The target was an ABM domain-containing protein from Hypocrea atroviridis: MADKQAHEIIVVYFKDGIDYKEQLDTMKQIGINSSKTDGFISREMFHCEPDNRWVDYFIWRDMAAADESIKNSKVIPGATELFAKIDSDKSVWSRYYKVVDE

The starting binder was an antibody Fv: VH: QVQLVQSGAEVKKPGSSVKVSCKASGGTLSYHRVSWVRQAPGQGLEWMGGIYPAYGTANYAQKFQGRVTITADESTSTAYMELSSLRSEDTAVYYCAREDWIENNRGLPTLMGMAIWGQGTTVTVSS VL: QSALTQPASVSASPGQSITISCTGTSSDVRRLLSVSWYQQHPGKAPKLLIFDVKHRPSGVSHRFSGSKSGNTASLTISGLQAEDEADYYCSSIARNDRYVFGTGTKVTVL

Modelled complex:
């Protein structure tokens, strides 16, 4: 359990009226904040232009680290403004263990 | 249930300072931002500033910058607001409020704003 | 002038519906990305009714609903009841994690 990495996938949509540069800047700030959190391993982000949808992909040391990162993300200074831009109704947040098919 | 309990009413002279406390009971201020909001008699609500207690970092409305100091003691679940150089226009009820978040079944938090309010502290500034 | 403007008062009879507007007038809040609505009875602390434009906290009546169009957010109270007589404030998140409150609306039940 403690050795199993948590794979966190967040599908992010932004609210109307937020242009690509502001979306990208917001995603970058989230990454900077997350990279300073205990248990952080890696992060990649992806953007689908036709649907204006982001995928934010984190790997954490374990599920406990992923759980703690969520608690901390809400109280880092600037969090209120950052989360106000995200459409939480459309966005999806999920965590996984990797499945090895072999 | 979480409650915010504020210190009692105060009568102050112009030029002095007041410090109002806000203690959480039945819950915590950790992982929550705390705001201070005032309301002068017959007037609307006015946001003064807020603090992230876990970081000790506060921010203020421009109108109050330089006169207000907001602090928190996470170990006692208490936030404080100190307003200096008091004037008669500072006569108001002062509220503390805790920000909350909703966790949906998909785990993405949604900001609720100021969900929990203290009872208010009346500060009267008179000569 | 306040960056969020509301009508000073609105009145209607029991059972009717009313709508309270909240218009963002400064660049800091005119996008109205995350609008909350608060109800305040005389002598009481404000109570959160609506957050993030349209969502209700647990325990808030479905008679309260919120919406937004352009630079204007709206609170609708349907089936107006005597206990709805109160002051109502919108608020929005502004730059640097600040909040701004609207000018307030007194609702009178005739």
């Amino acid at each position: 359990m403690a050795d199993k990495q948590a794979h966190e996938i967040i599908v992010v949509y932004f609210k109307d009226g937020i242009d690509y540069k502001e979306q990208l800047d917001t995603m970058k700030q989230i990454g900077i904040n997350s990279s300073k959190t205990d248990g952080f391993i890696s992060r990649e982000m992806f953007h689908c232009e036709p649907d204006n949808r982001w995928v934010d992909y984190f790997i954490w040391r374990d599920m406990a680290a992923a759980d703690e990162s969520i608690k901390n993300s809400k109280v880092i200074p600037g969090a209120t403004e950052l989360f106000a831009k995200i459409d939480s109704d459309k966005s999806v947040w999920s965590r996984y263990y990797k499945v090895v098919d072999e | 249930q979480v409650q915010l309990v504020q210190s009692g009413a105060e009568v102050k002279k112009p030029g002095s300072s007041v410090k109002v406390s806000c203690k959480a009971s039945g819950g915590t201020l950790s992982y929550h931002r705390v705001s201070w909001v005032r309301q002068a008699p017959g007037q609307g609500l006015e946001w003064m500033g807020g603090i992230y207690p876990a970081y000790g970092t506060a921010n203020y409305a421009q109108k109050f910058q330089g006169r207000v100091t907001i602090t928190a003691d996470e170990s006692t679940s208490t936030a404080y607001m100190e307003l200096s150089s008091l004037r008669s226009e500072d006569t108001a009820v002062y509220y503390c409020a805790r920000e909350d978040w909703i966790e949906n079944n998909r785990g993405l938090p949604t900001l609720m704003g100021m969900a929990i309010w203290g009872q208010g502290t009346t500060v009267t500034v008179s000569s | 002038q306040s960056a969020l403007t509301q009508p000073a008062s609105v009145s209607a009879s029991p059972g009717q519906s009313i709508t309270i507007s909240c218009t963002g007038t400064s660049s800091d809040v005119r996008r109205l990305l995350s609008v909350s609505w608060y109800q305040q009875h005389p002598g009481k602390a404000p109570k959160l009714l609506i957050f993030d434009v349209k969502h209700r906290p647990s325990g808030v009546s479905h008679r309260f609903s919120g919406s937004k169009s352009g630079n204007t957010a709206s609170l609708t109270i349907s089936g107006l009841q005597a206990e709805d007589e109160a002051d109502y404030y919108c608020s929005s998140i502004a730059r640097n994690d600040r909040y701004v409150f609207g000018t307030g609306t007194k609702v009178t039940v005739l």

Residues are numbered sequentially along each chain. In the starting complex, the heavy chain lay against the target's helical stretch from Glu68 to Val75, the loop around Pro77, and the segment from Ser88 to Trp93. Both chains met target Thr80, and the light chain formed salt bridges with target Lys15, Glu22 and Asp89. All structures and outcomes here were computed, and none was verified by experiment.

The first trial, light-chain D52T, was computed to be unfavorable relative to the start. Light-chain Asp52 had formed a salt bridge with target Lys15, whereas the uncharged threonine only grazed that lysine. Light-chain Ser34 also lost contact with target Ala84. The negative charge probably mattered here, and the starting design remained the running best.

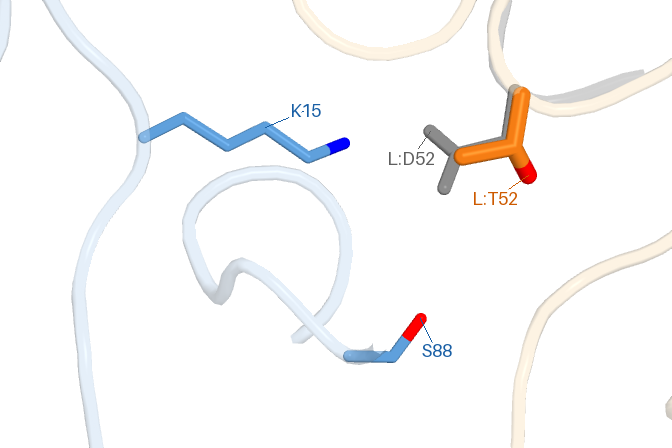
Light-chain D52T is shown near target Lys15 and Ser88, with the old side chain gray, the new one orange and the target's residues blue. Here and below, any dashes link polar atoms that lie close in one sampled model; the discussion ignores those that don't recur across predictions.

In trial 2, light-chain Y99N was predicted to be tolerated, without a gain, and was not kept. The tyrosine had only brushed target Thr80, so there was apparently little to lose when asparagine made no lasting contact. Elsewhere, light-chain Ile93 reached target Ala84, while heavy-chain Glu99 lost its hydrogen bond to Thr80.

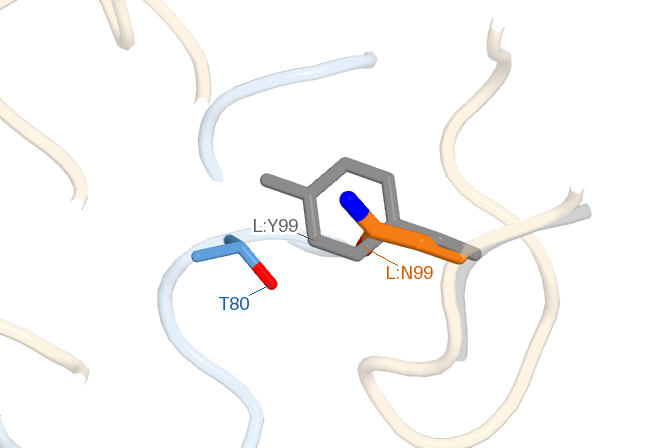
Light-chain Y99N is shown beside target Thr80.

Trial 3 combined heavy-chain L111Y with light-chain I93V, D97Y and Y99E, and the set was computed to be unfavorable. Light-chain Asp97 had hydrogen-bonded to the backbone of target Gly78, Thr80 and Glu81, a role that suits a small carboxylate at the start of a helix. Tyrosine merely rested against Pro77 and Gly78. Heavy-chain Tyr52 and Glu99 also lost hydrogen bonds to target Thr80. New packing evidently did not repay these polar losses, though no single edit could be blamed.

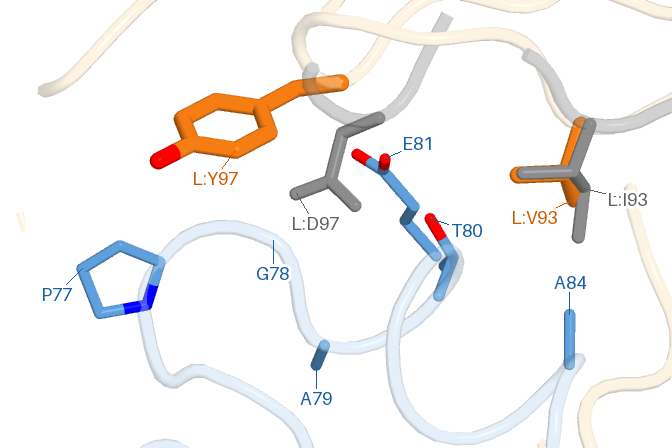
Light-chain D97Y and I93V are shown with target Pro77 through Glu81 and Ala84.

Heavy-chain G107V and L111M, with light-chain I93Y and D97I, were predicted to be damaging in trial 4. The new Met111 and Tyr93 still lay against target Thr80. Ile97 bonded to target Glu81 through its own backbone, but its nonpolar side chain could not replace the aspartate's hydrogen bonds. Heavy-chain Tyr52 and Thr57 also withdrew from target Pro77, and either loss may have contributed.

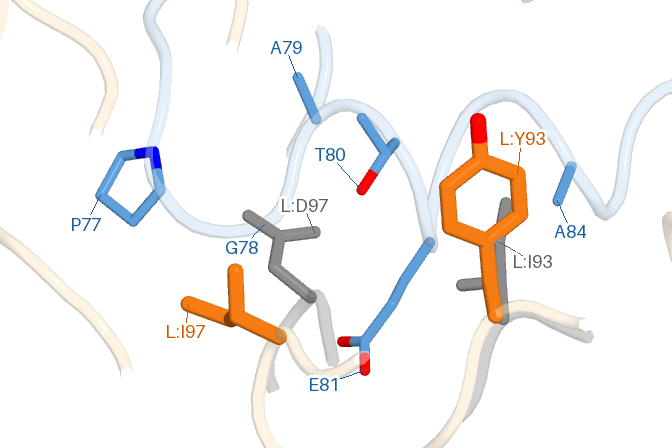
Light-chain D97I and I93Y are shown with target Pro77 through Glu81 and Ala84.

In trial 5, heavy-chain Y31R was computed to be favorable and entered the running best. Tyrosine had hydrogen-bonded to target Glu68 and leaned on Lys71, while arginine formed a salt bridge with Glu68. Heavy-chain Tyr52 gained hydrogen bonds to the backbone of target Gly78, Ala79 and Thr80. These polar gains plausibly outweighed contacts lost by heavy-chain Leu111 and light-chain Leu33.

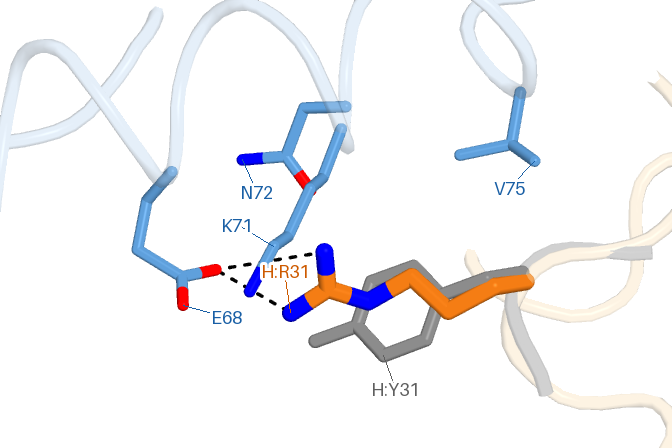
Heavy-chain Y31R is shown with target Glu68, Lys71, Asn72 and Val75.

Light-chain K54R, in trial 6, was predicted to be neutral and was not retained. In the running best, the lysine now scarcely reached target Asp89, and arginine restored a salt bridge there. Charged groups must shed water to pair, which may explain why the added bridge brought no net benefit.

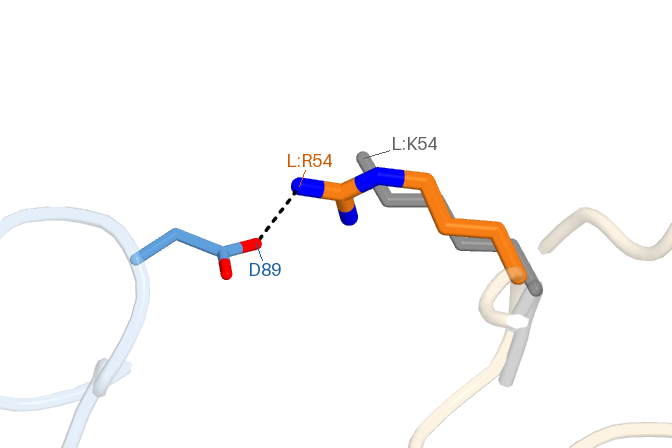
Light-chain K54R is shown beside target Asp89.

Trial 7 paired heavy-chain R31N and P109L, which were predicted to be tolerated but did not displace the running best. Asn31 gave up the salt bridge with target Glu68. Leu109 kept the proline's packing against target Ile70 and Lys74 but lacked its backbone hydrogen bond to Ser88. Gains elsewhere, including a bond from heavy-chain Arg106 to the backbone of target Asp89, may have compensated.

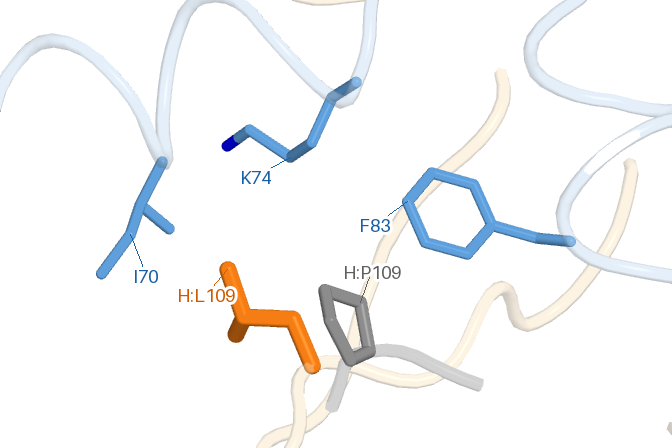
Heavy-chain P109L is shown with target Ile70, Lys74 and Phe83.

Together, heavy-chain Y55M and light-chain R31L were computed to be neutral in trial 8 and were set aside. Tyr55 had covered target Val75, Ile76 and Pro77, but methionine reached only Pro77. The light-chain edit removed the salt bridge with target Glu22. Either these contacts contributed little, or new ones, such as those of heavy-chain Arg31 with target Lys71 and Asn72, offset them.

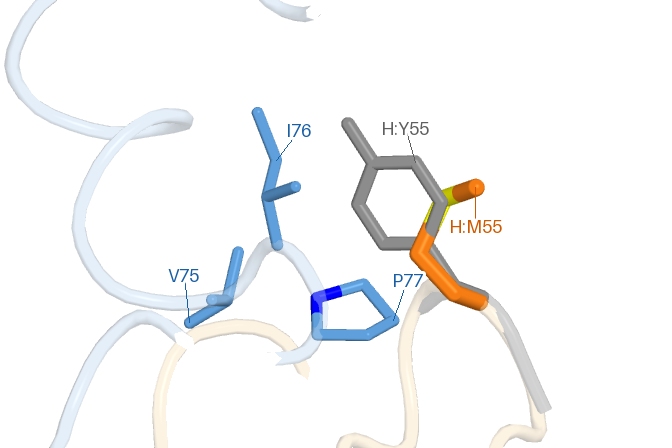
Heavy-chain Y55M is shown with target Val75, Ile76 and Pro77.

Trial 9 introduced heavy-chain W101F and G107Y, a pair predicted to be advantageous and carried forward with Arg31. Phenylalanine preserved the tryptophan's packing against target Lys74 and Phe83. Where glycine had offered almost no contact, Tyr107 lay against target Asp89 and Val92 and hydrogen-bonded through its backbone to Trp93. Heavy-chain Leu108 added a backbone-to-backbone bond with target Ser91. Closer pairing with this segment was a likely benefit, although the edits were not tested separately.

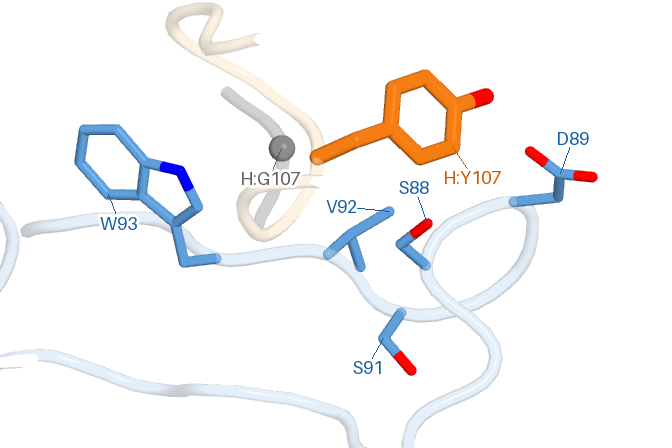
Heavy-chain G107Y is shown with target Ser88, Asp89, Ser91, Val92 and Trp93.

Applied alone in trial 10, heavy-chain P109L was computed to be unfavorable. Leucine added target Ile70 to the proline's contacts with Lys74 and Phe83. However, heavy-chain Tyr107 lost its packing against target Asp89 and its bond to Trp93, and heavy-chain Glu103 no longer packed against target Lys74. The rigid proline may have held the loop in a shape that suited Tyr107.

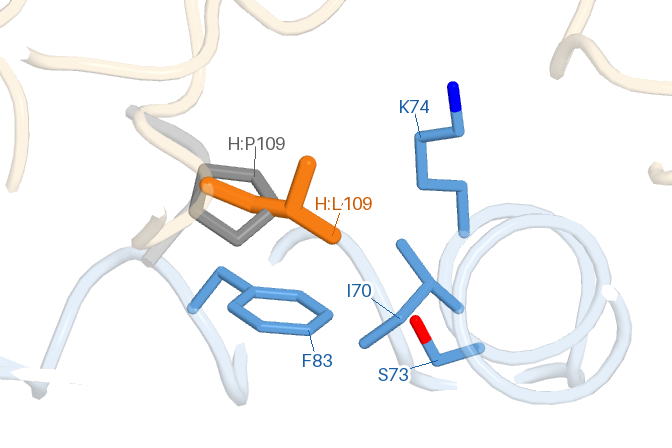
Heavy-chain P109L is shown with target Ile70, Ser73, Lys74 and Phe83.

Trial 11 joined heavy-chain E99G, F101T and L111I to light-chain S34E and was predicted to be severely damaging. Glu99 and Leu111 had held target Thr80, and Phe101 had covered target Lys74 and Phe83, but none of their replacements maintained contact. Light-chain Glu34 still touched target Ala84, as serine had. Stripping several central contacts at once probably accounted for the large decline.

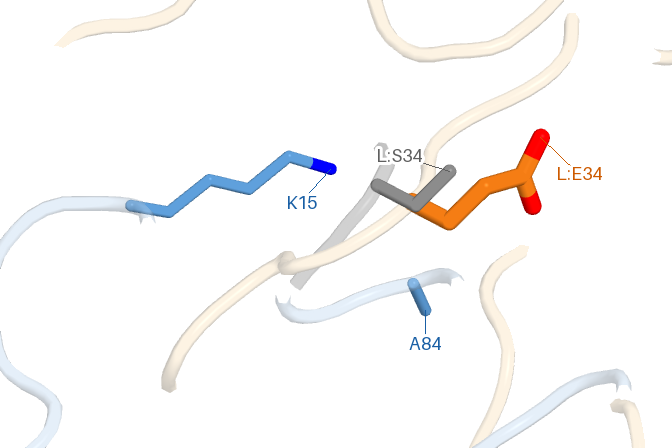
Light-chain S34E is shown with target Lys15 and Ala84.

Heavy-chain L108F and P109L were computed to be unfavorable in trial 12. Phe108 added target Ile86 and Ser88 to the leucine's contacts with Ile10, Ser91 and Trp93, and Leu109 again reached target Ile70. Yet the backbone bond to Ser91 disappeared, and heavy-chain Tyr107 came away from target Val92. The extra packing seemed to come at the expense of the loop's existing fit.

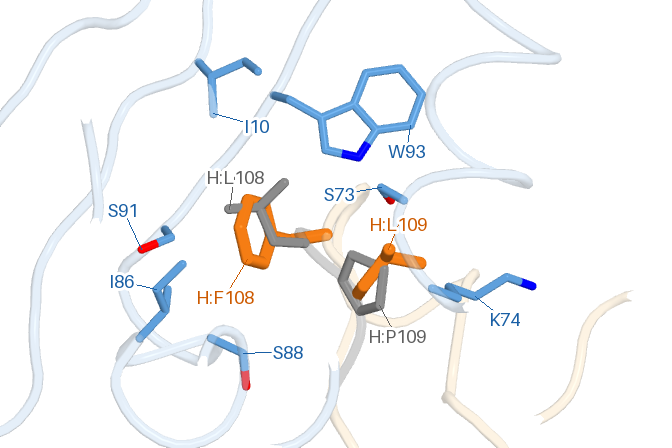
Heavy-chain L108F and P109L are shown with target residues including Ile10, Lys74, Ile86 and Trp93.

In trial 13, heavy-chain T57S and F101L were predicted to be damaging. Ser57 retained the threonine's contact with target Pro77. Leu101 stayed against target Lys74 but exchanged Phe83 for Lys71, while heavy-chain Tyr52, Tyr55 and Glu99 lost contacts. An aromatic ring at position 101 may have been needed to reach the target's Phe83, though this pair did not isolate that effect.

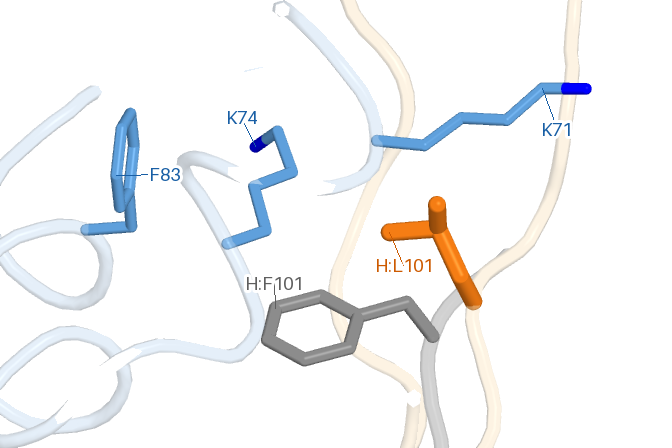
Heavy-chain F101L is shown with target Lys71, Lys74 and Phe83.

Trial 14 combined heavy-chain Y52P, F101I and P109V with light-chain D52Q and was computed to be strongly unfavorable. Heavy-chain Tyr52 had packed and hydrogen-bonded along target Val75 through Thr80, and proline did neither. Ile101 disengaged, Val109 kept only target Phe83, and light-chain Gln52 reduced the salt bridge with target Lys15 to a hydrogen bond. The antibody shifted on the target, plausibly because several anchors had gone together.

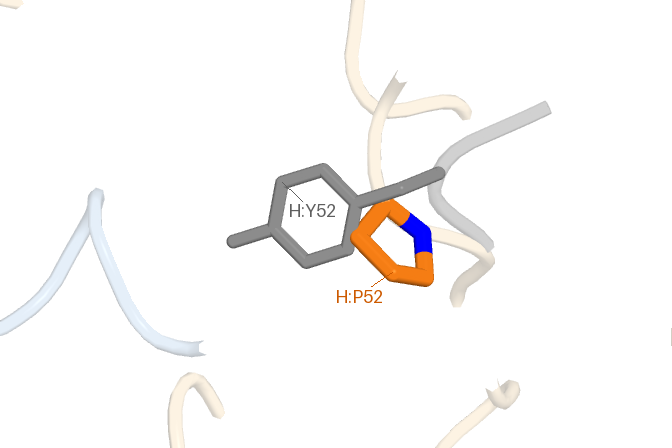
Heavy-chain Y52P is shown with the old binder superimposed on the new pose.

Heavy-chain R31Y, Y107G, L108F and P109L were predicted to be advantageous in trial 15 and gave a new running best. The restored Tyr31 traded the salt bridge with target Glu68 for a hydrogen bond and packing along Glu68, Lys71 and Asn72. Gly107 surrendered the tyrosine's contacts, but Phe108 settled among target Ile10, Phe83, Ile86, Ser88, Ser91, Val92 and Trp93, while Leu109 met target Lys74, Phe83 and Trp93. Only the two reversions distinguished this design from that of trial 12. Glycine may have freed the loop to seat its larger neighbors, although Tyr31 could also have contributed.

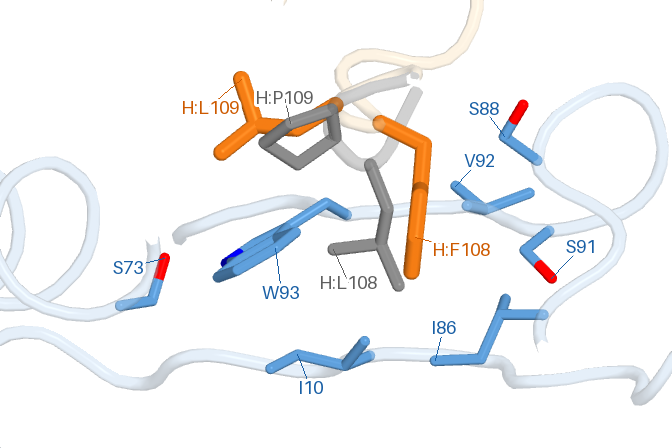
Heavy-chain L108F and P109L are shown with target residues including Ile10, Ile86, Val92 and Trp93.

Trial 16, heavy-chain F108N with light-chain Y99I, was computed to be unfavorable. Asn108 hydrogen-bonded to the backbone of target Ser91 but lost the hydrophobic contacts with Ile10, Phe83, Ile86 and Trp93. A small polar side chain probably matched this surface poorly. Light-chain Tyr99 had by now packed against target Thr80, and isoleucine's failure to do so may have added to the cost.

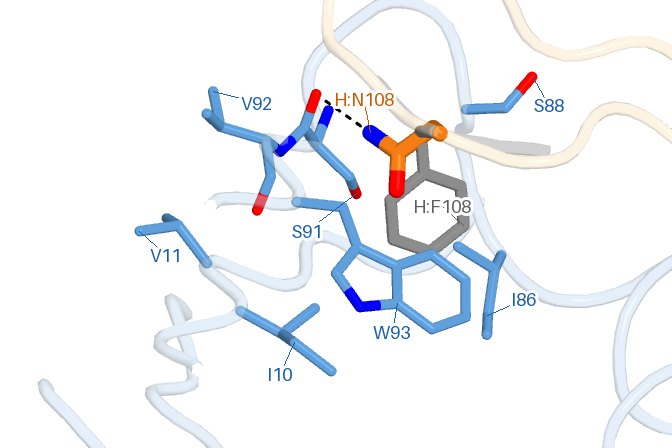
Heavy-chain F108N is shown with target residues including Ile10, Ile86, Ser91 and Trp93.

Heavy-chain Y55W, F108L and T110S, with light-chain L33A, were predicted to be damaging in trial 17. Trp55 left target Ile76 and Pro77 for Asn33 while staying on Val75, and Leu108 retained only target Ser88, Ser91 and Trp93. Ser110 preserved the hydrogen bond to target Ser88, and light-chain Ala33 traded packing against target Ala84 for a backbone bond to Lys15. Reduced hydrophobic coverage was a likely cause, but the edits could not be separated.

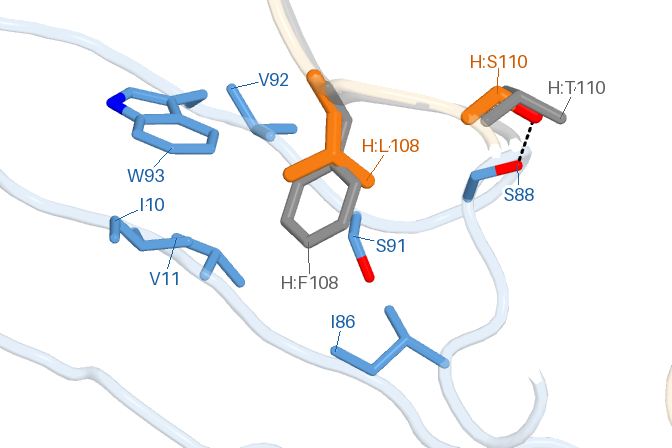
Heavy-chain F108L and T110S are shown with target residues including Ile10, Ile86, Ser88 and Trp93.

The overall best was the design from trial 15, which differed from the start by heavy-chain W101F, L108F and P109L. It was computed to be far more favorable than the start, with a confidently modelled interface.

Its sequence was: VH: QVQLVQSGAEVKKPGSSVKVSCKASGGTLSYHRVSWVRQAPGQGLEWMGGIYPAYGTANYAQKFQGRVTITADESTSTAYMELSSLRSEDTAVYYCAREDFIENNRGFLTLMGMAIWGQGTTVTVSS VL: QSALTQPASVSASPGQSITISCTGTSSDVRRLLSVSWYQQHPGKAPKLLIFDVKHRPSGVSHRFSGSKSGNTASLTISGLQAEDEADYYCSSIARNDRYVFGTGTKVTVL

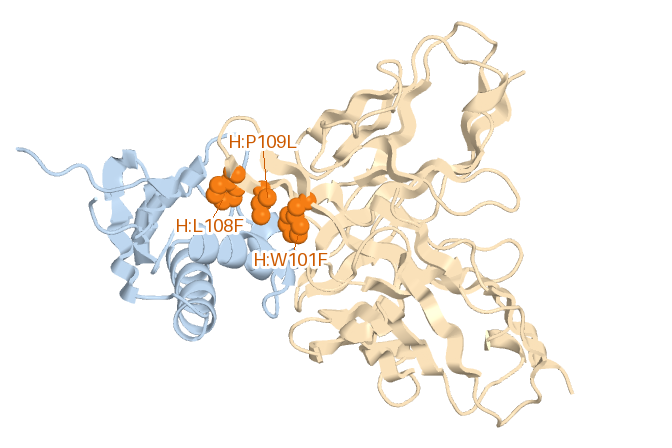
The final complex is shown with the target pale blue, the binder pale orange and the side chains that differ from the start as orange spheres.

For this target, the predictions favored a hydrophobic heavy-chain loop supported by well-placed polar groups. They favored phenylalanine at heavy-chain position 108 against target Ile10, Phe83, Ile86 and Trp93, and an aromatic ring at position 101 against target Lys74 and Phe83. Leucine at heavy-chain position 109 was accommodated in designs with Gly107, whereas proline fared better alongside Tyr107. Around target Gly78 to Glu81, the favored designs kept the hydrogen bonds of heavy-chain Tyr52 and Glu99 and light-chain Asp97. They also kept light-chain Asp52 opposite target Lys15, and arginine or tyrosine at heavy-chain position 31 opposite target Glu68. The predictions argued against replacing the central aromatic residues with smaller ones, trading the hydrogen bonds around target Thr80 for bulk, or enlarging loop residues without regard to their neighbors.